# Reading the interface of a nanobody against a carrier domain-containing protein

The starting design is a 119-residue nanobody (VHH) that sits against a mostly helical face of its target, a carrier domain-containing protein. It uses all three complementarity-determining regions (CDRs) and part of its framework. Every structure and binding outcome here comes from prediction, and none from measurement.

Target sequence: MNETTDVLSLSSQVKDLVLRSLDDSSKVSIGADEELTNHGLDSIKAVSLILELEEVFDIQFADEELLTEHFSTINKIVHQLQNKLAD

Starting design: QVQLQESGGGLVQAGGSLRLSCAASGFTLPPRATGWYRQAPGKEREFVAWIISDDRTIYADSVKGRFTISRDNAKNTVYLQMNSLKPEDTAVYYCARFDRVGGDDYVYWGQGTQVTVSS

Predicted complex (target, then binder):
Amino acid sequence: MNETTDVLSLSSQVKDLVLRSLDDSSKVSIGADEELTNHGLDSIKAVSLILELEEVFDIQFADEELLTEHFSTINKIVHQLQNKLAD
Amino acid sequence: QVQLQESGGGLVQAGGSLRLSCAASGFTLPPRATGWYRQAPGKEREFVAWIISDDRTIYADSVKGRFTISRDNAKNTVYLQMNSLKPEDTAVYYCARFDRVGGDDYVYWGQGTQVTVSS
């Protein structure tokens, strides 16, 4: 059973990292299922974000986990993190 | 001073293979990642593949299973082996290098190499 507080903490941290990667200082409601490419997350920023996630959360994604579709929304990123941190 | 030089592009028939090279010179530290992008006429530049400093790889869905990215650290060179080429793979292929120094991100680009796949 996952604690709701842990999920909300991950979602908040991921949102903060995404917003910093996008250099979007305006308060924009990025829905947790919105495609991040619609908010300016190009493929270079996506690689930077993945590497920053590994540094911040002290994890390392395996090759089969490094699929661009797995990091296309905040919820997908949170899902990848939950799976990795549960290991 | 720093330079990324692509090579290996050319004309090939559908179903054929090519190997692209991206040679890095002038860099004093290893990259966080090196990768390939491509741009077809009338389209936006799209991601193809990355190789991370620890040899993990990331592929676009459209090339997974057909393309393989690899690295030779002794030559400071990253390769893209392209198999089972399709006319849709026709594009200018660009090498990109991602560095992080002191918390700052730096992206470097090569000049591009043309790949043309004829039907």

Numbering is sequential along each chain and follows no antibody scheme. The binder's framework residues Tyr37, Phe47 and Trp109 gather around target Ser43 and Ile44. CDR2 covers target Val47, Leu51 and Leu66 and reaches Glu54 and Gln60. CDR3 meets target Ile44, Ser48, Leu51 and Glu55, and CDR1 shares the last two. All substitutions are in the binder, and each round modifies the current lead, the best design up to that point.

## Round 1

Problem: In CDR3, Phe98 rests against target Ser48 and Leu51. How does p.Phe98Leu fare?

Solution: It comes out far ahead in the prediction and becomes the current lead. Leu98 touches only Ser48, against which binder Asp105 now also packs. A smaller side chain probably lets CDR3 settle more easily on the helix.

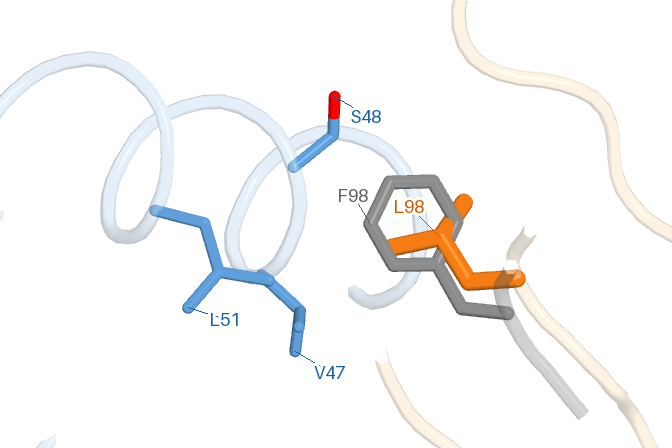
The p.Phe98Leu site, with the old side chain gray, the new one orange, and target Val47, Ser48 and Leu51 blue. Throughout, dashed lines are the polar contacts of just the one model drawn; the text goes by what most predictions agree on, which may be fewer bonds.

## Round 2

Problem: Trp50 in CDR2 covers target Ile44 and Val47, while Arg100 in CDR3 forms salt bridges with target Glu52 and Glu55. What follows from p.Trp50Val/p.Arg100Asn?

Solution: The prediction puts the pair behind the current lead. Val50 reaches only Val47, and Asn100 has no lasting contact. Lost hydrophobic cover and lost charge pairing could both contribute.

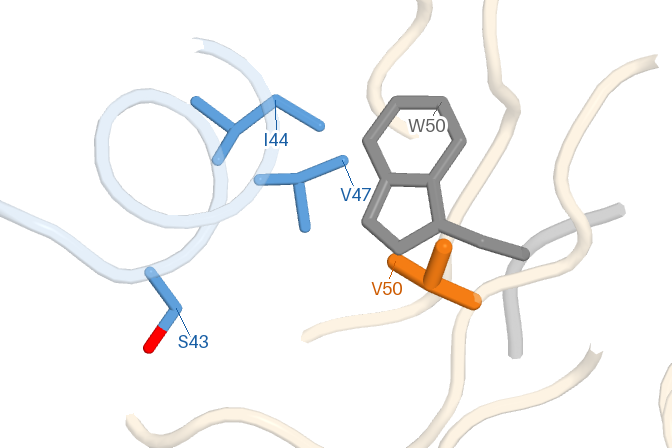
The p.Trp50Val substitution beside target Ser43, Ile44 and Val47.

## Round 3

Problem: What happens when p.Trp50Ser alone replaces the ring lying on target Ile44 and Val47?

Solution: The variant comes out behind, so Trp50 stays. Ser50 only grazes Val47, although binder Phe47 gains contact with target Thr68. This nonpolar patch seems to favor a broad hydrophobic partner.

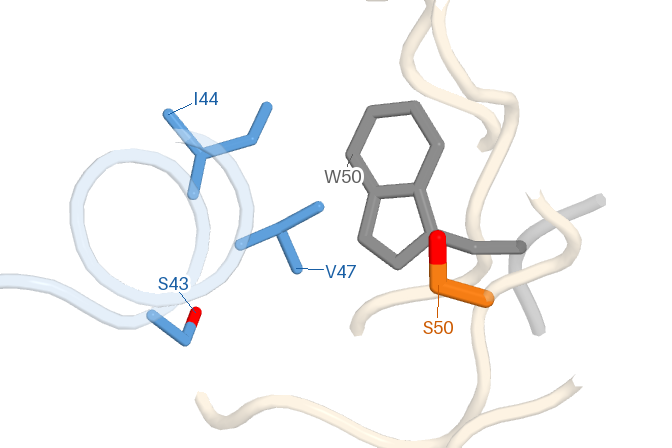
Target Ser43, Ile44 and Val47 around p.Trp50Ser.

## Round 4

Problem: Asp105 in CDR3 lies against target Ser48 and hydrogen-bonds to it. Where does p.Asp105Leu place?

Solution: It falls behind in the prediction and is dropped. Leu105 still touches Ser48, but its side chain cannot hydrogen-bond. Binder Leu98 also loses Ser48, and binder Arg100 loses its salt bridge to target Glu52, suggesting that aspartate helps organize the loop.

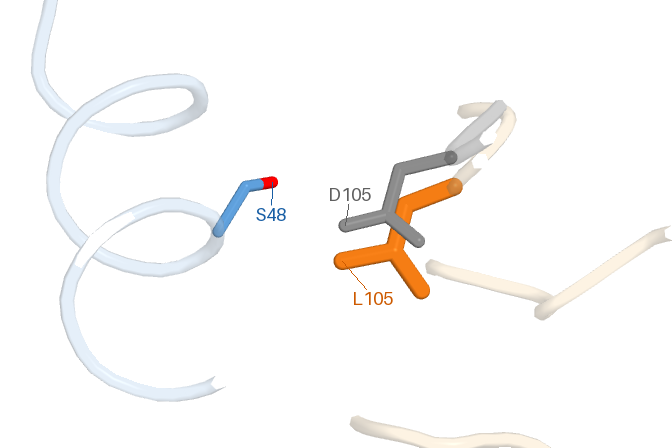
The p.Asp105Leu substitution next to target Ser48.

## Round 5

Problem: Binder Leu98 and Asp105 both touch target Ser48, the aspartate with a hydrogen bond. How does p.Leu98Tyr/p.Asp105Ser compare?

Solution: It comes out far behind, and the current lead stands. No reliable binding arrangement is predicted, so contacts cannot explain the result. A ring at 98 may crowd the helix, consistent with round 1, but the serine could also matter.

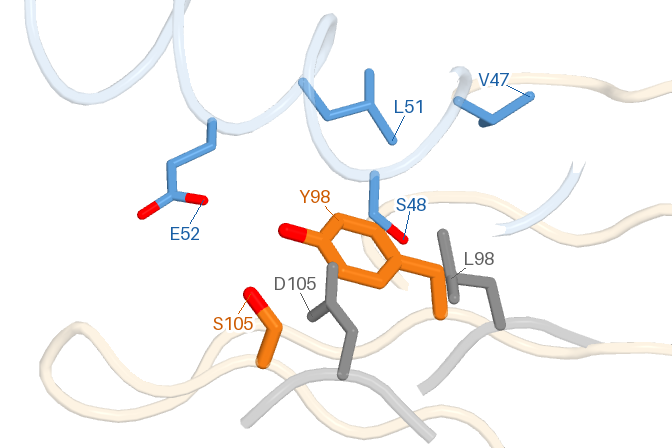
Both sites of p.Leu98Tyr/p.Asp105Ser with target Val47, Ser48, Leu51 and Glu52.

## Round 6

Problem: Pro30 in CDR1 has no consistent target contact, and Ile52 in CDR2 leans on target Leu51. What does p.Pro30Glu/p.Ile52Leu do?

Solution: The variant is about level with the current lead and is not adopted. Glu30 finds no stable partner, while Leu52 brushes target Val47, Leu51 and Leu66. Looser aliphatic contact appears tolerable here.

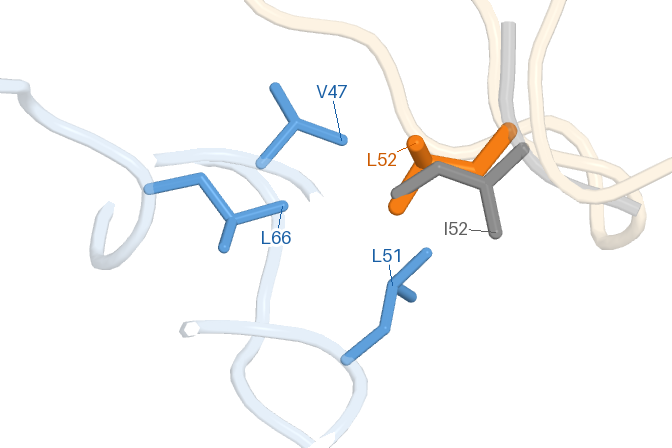
The p.Ile52Leu substitution near target Val47, Leu51 and Leu66.

## Round 7

Problem: Thr57 in CDR2 grazes target Asp63, and binder Asp105 hydrogen-bonds to target Ser48. What is the effect of p.Thr57Tyr/p.Asp105Arg?

Solution: The pair lands behind in the prediction and is set aside. Tyr57 still only skims Asp63. Arg105 forms a salt bridge with target Glu52 and a hydrogen bond with Ser21, but approaches the target's positive Arg20. That repulsion and the lost Ser48 bond may outweigh the gains, though the tyrosine's share is unknown.

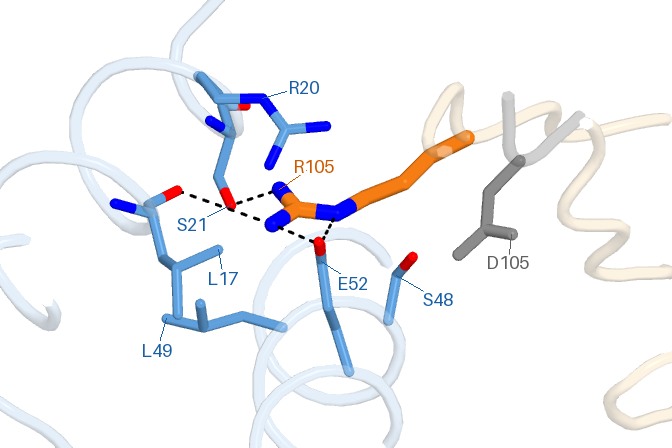
The p.Asp105Arg substitution among target Arg20, Ser21, Ser48 and Glu52.

## Round 8

Problem: Arg32 in CDR1 touches target Leu51 and pairs with Glu55, while Ile58 in CDR2 meets target Leu66. How does p.Arg32Ser/p.Ile58Trp fare?

Solution: This pair comes out ahead in the prediction, and both substitutions enter the current lead. Ser32 scarcely reaches Leu51, but Trp58 spreads across target Val47, Ile50 and Leu66. Binder Thr57 gains a backbone hydrogen bond to target Asp63, and binder Arg100 settles onto target Ser48 and Leu51. Either wider hydrophobic cover or more room for Arg100 could be responsible.

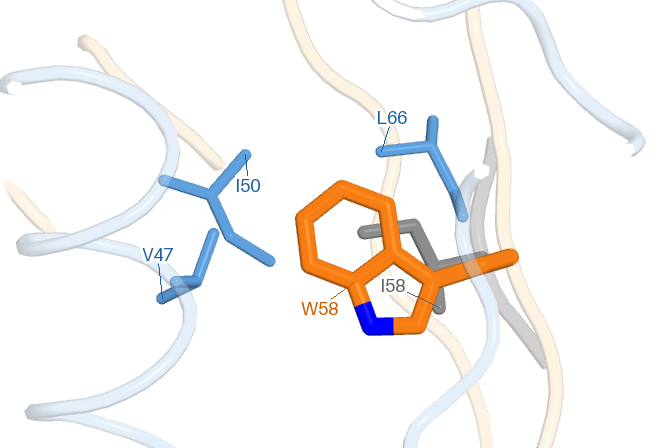
Target Val47, Ile50 and Leu66 around p.Ile58Trp.

## Round 9

Problem: Leu29 in CDR1 makes no regular target contact, and Asp54 in CDR2 hydrogen-bonds to target Gln60. Where does p.Leu29Phe/p.Asp54Gly place?

Solution: The prediction is roughly a tie, leaving the current lead in place. Neither new residue holds a target contact, so the bond to Gln60 looks dispensable, perhaps because water can replace it.

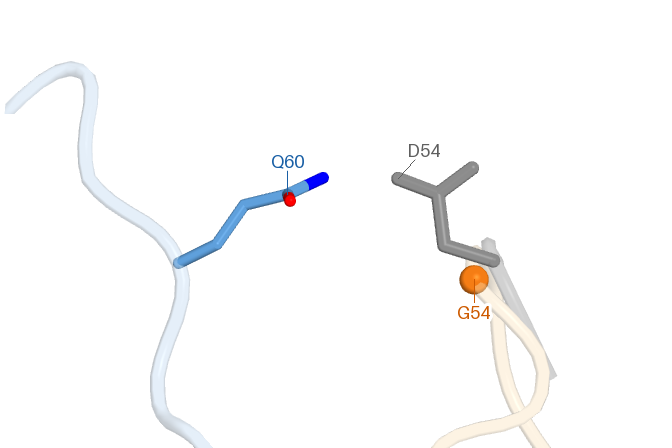
The p.Asp54Gly substitution with target Gln60.

## Round 10

Problem: Ala33 in CDR1 brushes target Val47. Arg56 in CDR2 forms a salt bridge with target Glu54, lies along Gln60 and hydrogen-bonds to the Phe61 backbone. What follows from p.Ala33Phe/p.Arg56Tyr?

Solution: The variant falls far behind and is discarded. The binder shifts, with Phe33 on target Val47 and Leu51, and Tyr56 on target Leu66, Leu67, Thr68 and Phe71. The new packing probably cannot replace arginine's polar links, although added bulk at 33 may also drive the shift.

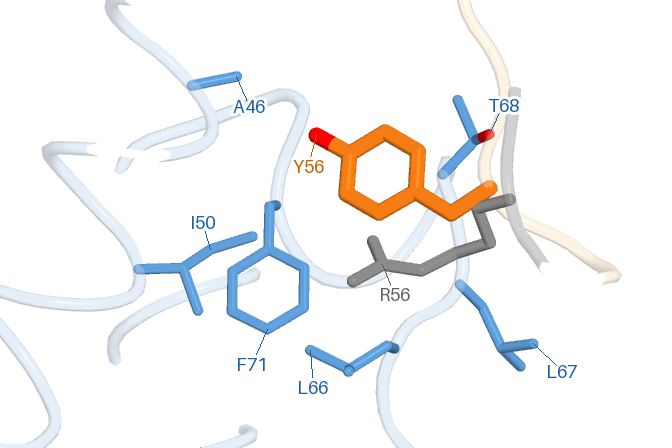
The p.Arg56Tyr site near target Leu66, Leu67, Thr68 and Phe71, with the old binder overlaid on the new pose.

## Round 11

Problem: Binder Arg56 engages target Glu54, Gln60 and the Phe61 backbone. What does p.Arg56Leu do alone?

Solution: It comes out far behind in the prediction, so Arg56 remains. Leu56 touches target Ala62 and Leu66 but offers neither a charge nor a side-chain hydrogen-bond donor. This isolated substitution points to arginine as a polar anchor.

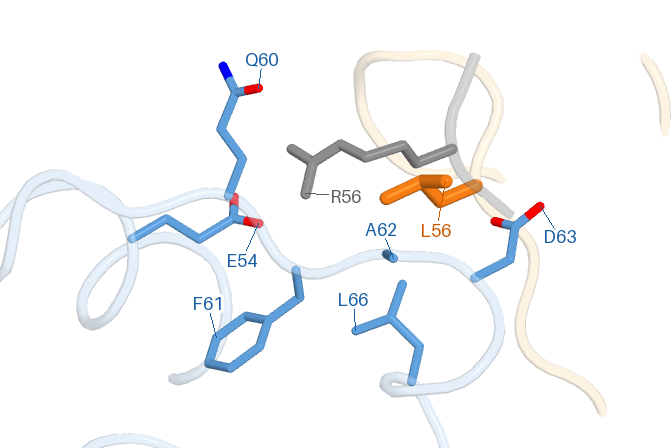
The p.Arg56Leu substitution beside target Glu54, Gln60, Phe61, Ala62 and Leu66.

## Round 12

Problem: Binder Leu29 has no stable partner on the target. How does p.Leu29Phe compare on its own?

Solution: It finishes about even with the current lead, which is retained. Phe29 likewise makes no lasting contact, the likely reason so little changes.

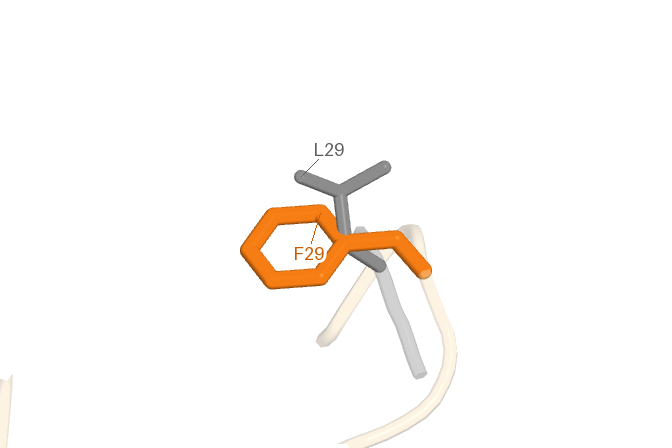
The p.Leu29Phe site, with no target residue near enough to draw.

## Round 13

Problem: Binder Leu98 sits against target Ser48. What happens with p.Leu98Phe, now that the binder carries Ser32 and Trp58?

Solution: The prediction places it far behind, and Leu98 stays. Phe98 touches target Ile44, Val47, Ser48 and Leu51, but binder Arg100 no longer packs against target Ser48 and Glu52. As round 1 suggests, the ring seems to gain its contacts at the expense of the surrounding loop.

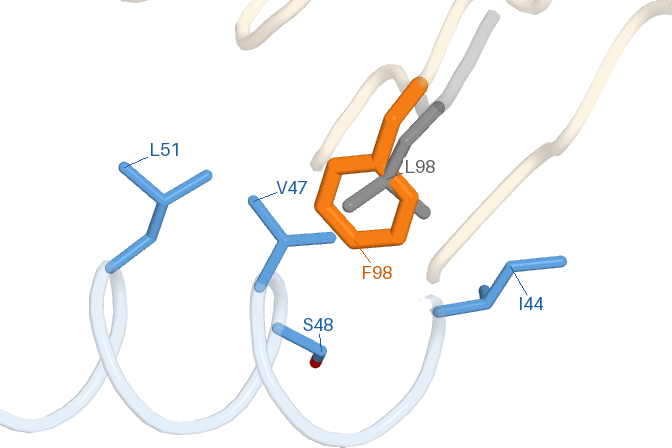
Target Ile44, Val47, Ser48 and Leu51 around p.Leu98Phe.

## Round 14

Problem: Binder Arg56 holds target Glu54, Gln60 and Phe61, while binder Leu98 meets target Ser48. How does p.Arg56Tyr/p.Leu98Tyr fare?

Solution: It ends far behind, and neither tyrosine is kept. The binder's predicted placement is too uncertain to assign contacts. Earlier rounds suggest a lost anchor combined with crowding at 98.

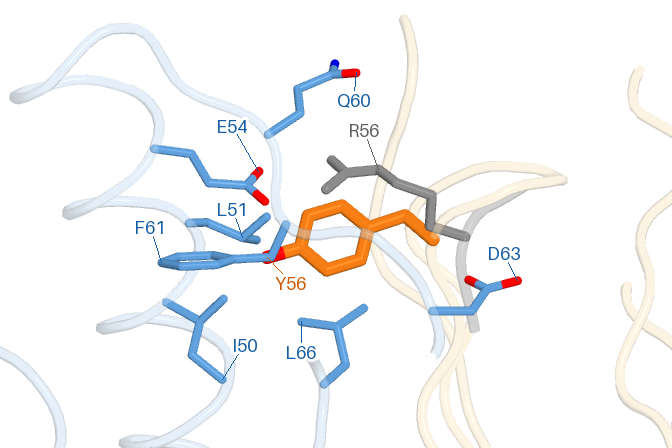
The p.Arg56Tyr site near target Glu54, Gln60 and Phe61, with the variant overlaid on the earlier design's pose.

## Round 15

Problem: Binder Ile52 rests on target Leu51, and binder Arg56 links to target Glu54, Gln60 and Phe61. What is the effect of p.Ile52Tyr/p.Arg56Asn?

Solution: The pair comes out far behind and is dropped. No dependable pose emerges, so any explanation is tentative. Asparagine is neutral and probably too short to stand in for arginine, while tyrosine may be too bulky at 52.

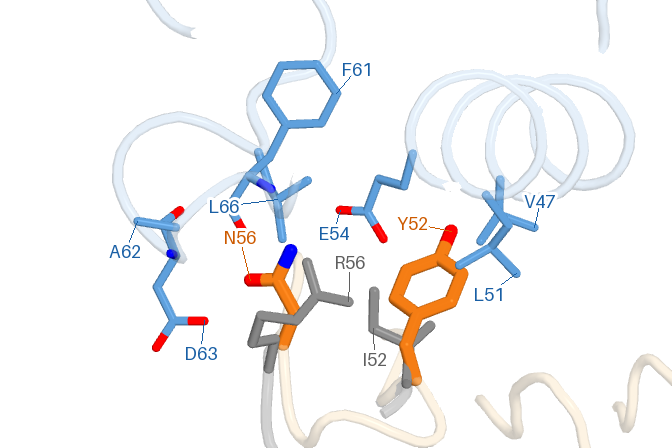
The p.Ile52Tyr/p.Arg56Asn variant overlaid on the earlier design's pose, near target Leu51, Glu54 and Phe61.

## Round 16

Problem: Binder Leu98 touches target Ser48. Binder Arg100 hydrogen-bonds to that serine, lies across target Leu51 and pairs with Glu52 and Glu55. Where does p.Leu98Phe/p.Arg100Val place?

Solution: Far behind in the prediction, it leaves the current lead unchanged. Phe98 again spans target Ile44, Val47, Ser48 and Leu51, while Val100 holds no contact. Phe98 alone is already very costly, so valine's share is unclear.

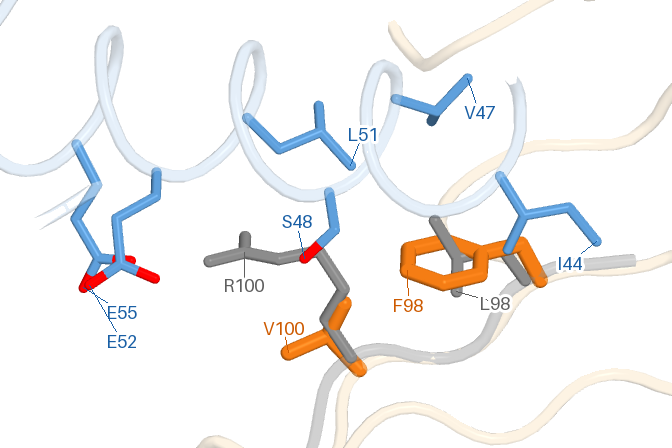
Both sites of p.Leu98Phe/p.Arg100Val with target Ser48, Leu51, Glu52 and Glu55.

## Round 17

Problem: Binder Ile52 contacts target Leu51, and binder Asp105 hydrogen-bonds to target Ser48. What does p.Ile52Leu/p.Asp105Tyr do?

Solution: It falls far behind and is not carried forward. Leu52 skims target Val47 and Leu51. Tyr105 lies on Ser48 and Leu51, where binder Leu98 and Arg100 lose packing. Since Leu52 appears tolerated in round 6, tyrosine displacing its neighbors is the likelier cause.

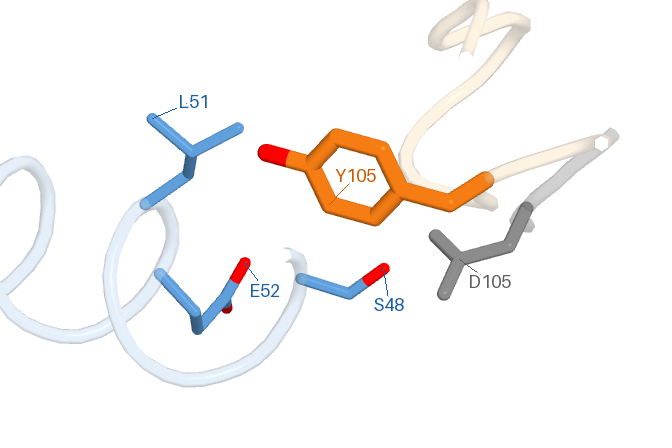
The p.Asp105Tyr substitution beside target Ser48, Leu51 and Glu52.

## Round 18

Problem: Binder Leu29 lacks a regular contact, while binder Trp58 covers target Val47, Ile50 and Leu66. How does p.Leu29Phe/p.Trp58Leu compare?

Solution: It comes out ahead in the prediction and becomes the current lead. Phe29 remains unengaged, and Leu58 touches only Leu66. Because p.Leu29Phe alone changes little in round 12, leucine probably supplies the gain, though the contacts do not explain why.

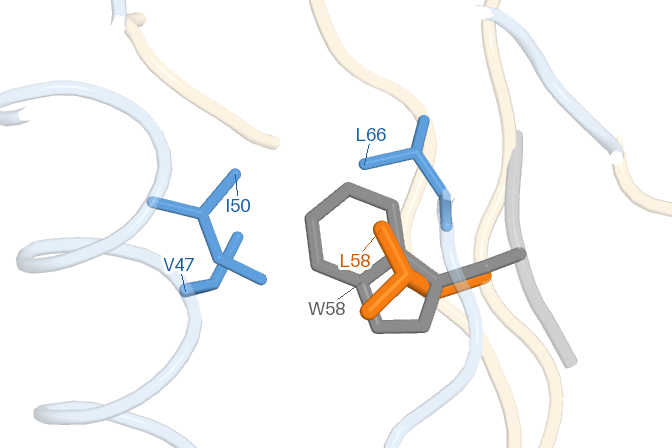
Target Val47, Ile50 and Leu66 around p.Trp58Leu.

## What this target wants from a binder

The best design overall comes from round 18. It differs from the start by p.Leu29Phe/p.Arg32Ser/p.Ile58Leu/p.Phe98Leu and comes out far ahead of it, with a confidently predicted interface.

Final design: QVQLQESGGGLVQAGGSLRLSCAASGFTFPPSATGWYRQAPGKEREFVAWIISDDRTLYADSVKGRFTISRDNAKNTVYLQMNSLKPEDTAVYYCARLDRVGGDDYVYWGQGTQVTVSS

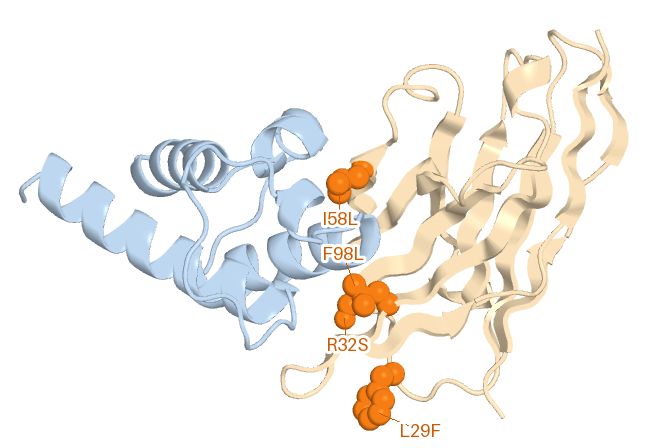
The whole final complex, with the target pale blue, the binder pale orange and side chains that differ from the start as orange spheres.

The predictions favor hydrophobic cover on the target helix, flanked by arginines that reach its glutamates. Binder Arg56 is the clearest anchor, joining target Glu54 and the Phe61 backbone. Binder Arg100 pairs with target Glu52 and Glu55, though it is never changed alone. Target Ile44 and Val47 favor the large ring of binder Trp50, and target Ser48 favors a compact leucine at binder position 98 with a hydrogen-bonding aspartate at 105.

Medium aliphatic side chains suit binder positions 52 and 58, facing target Leu51 and Leu66. Binder Tyr37, Phe47, Val107 and Trp109 surround target Ser43 and Ile44 but remain untested, while binder positions 29, 30 and 54 appear tolerant of the substitutions tried.

The predictions disfavor aromatic rings at 98, small residues at 50, and the replacements tried for Arg56 and Asp105. Extra contacts from a bulky side chain are a poor guide to predicted binding when its neighbors lose theirs.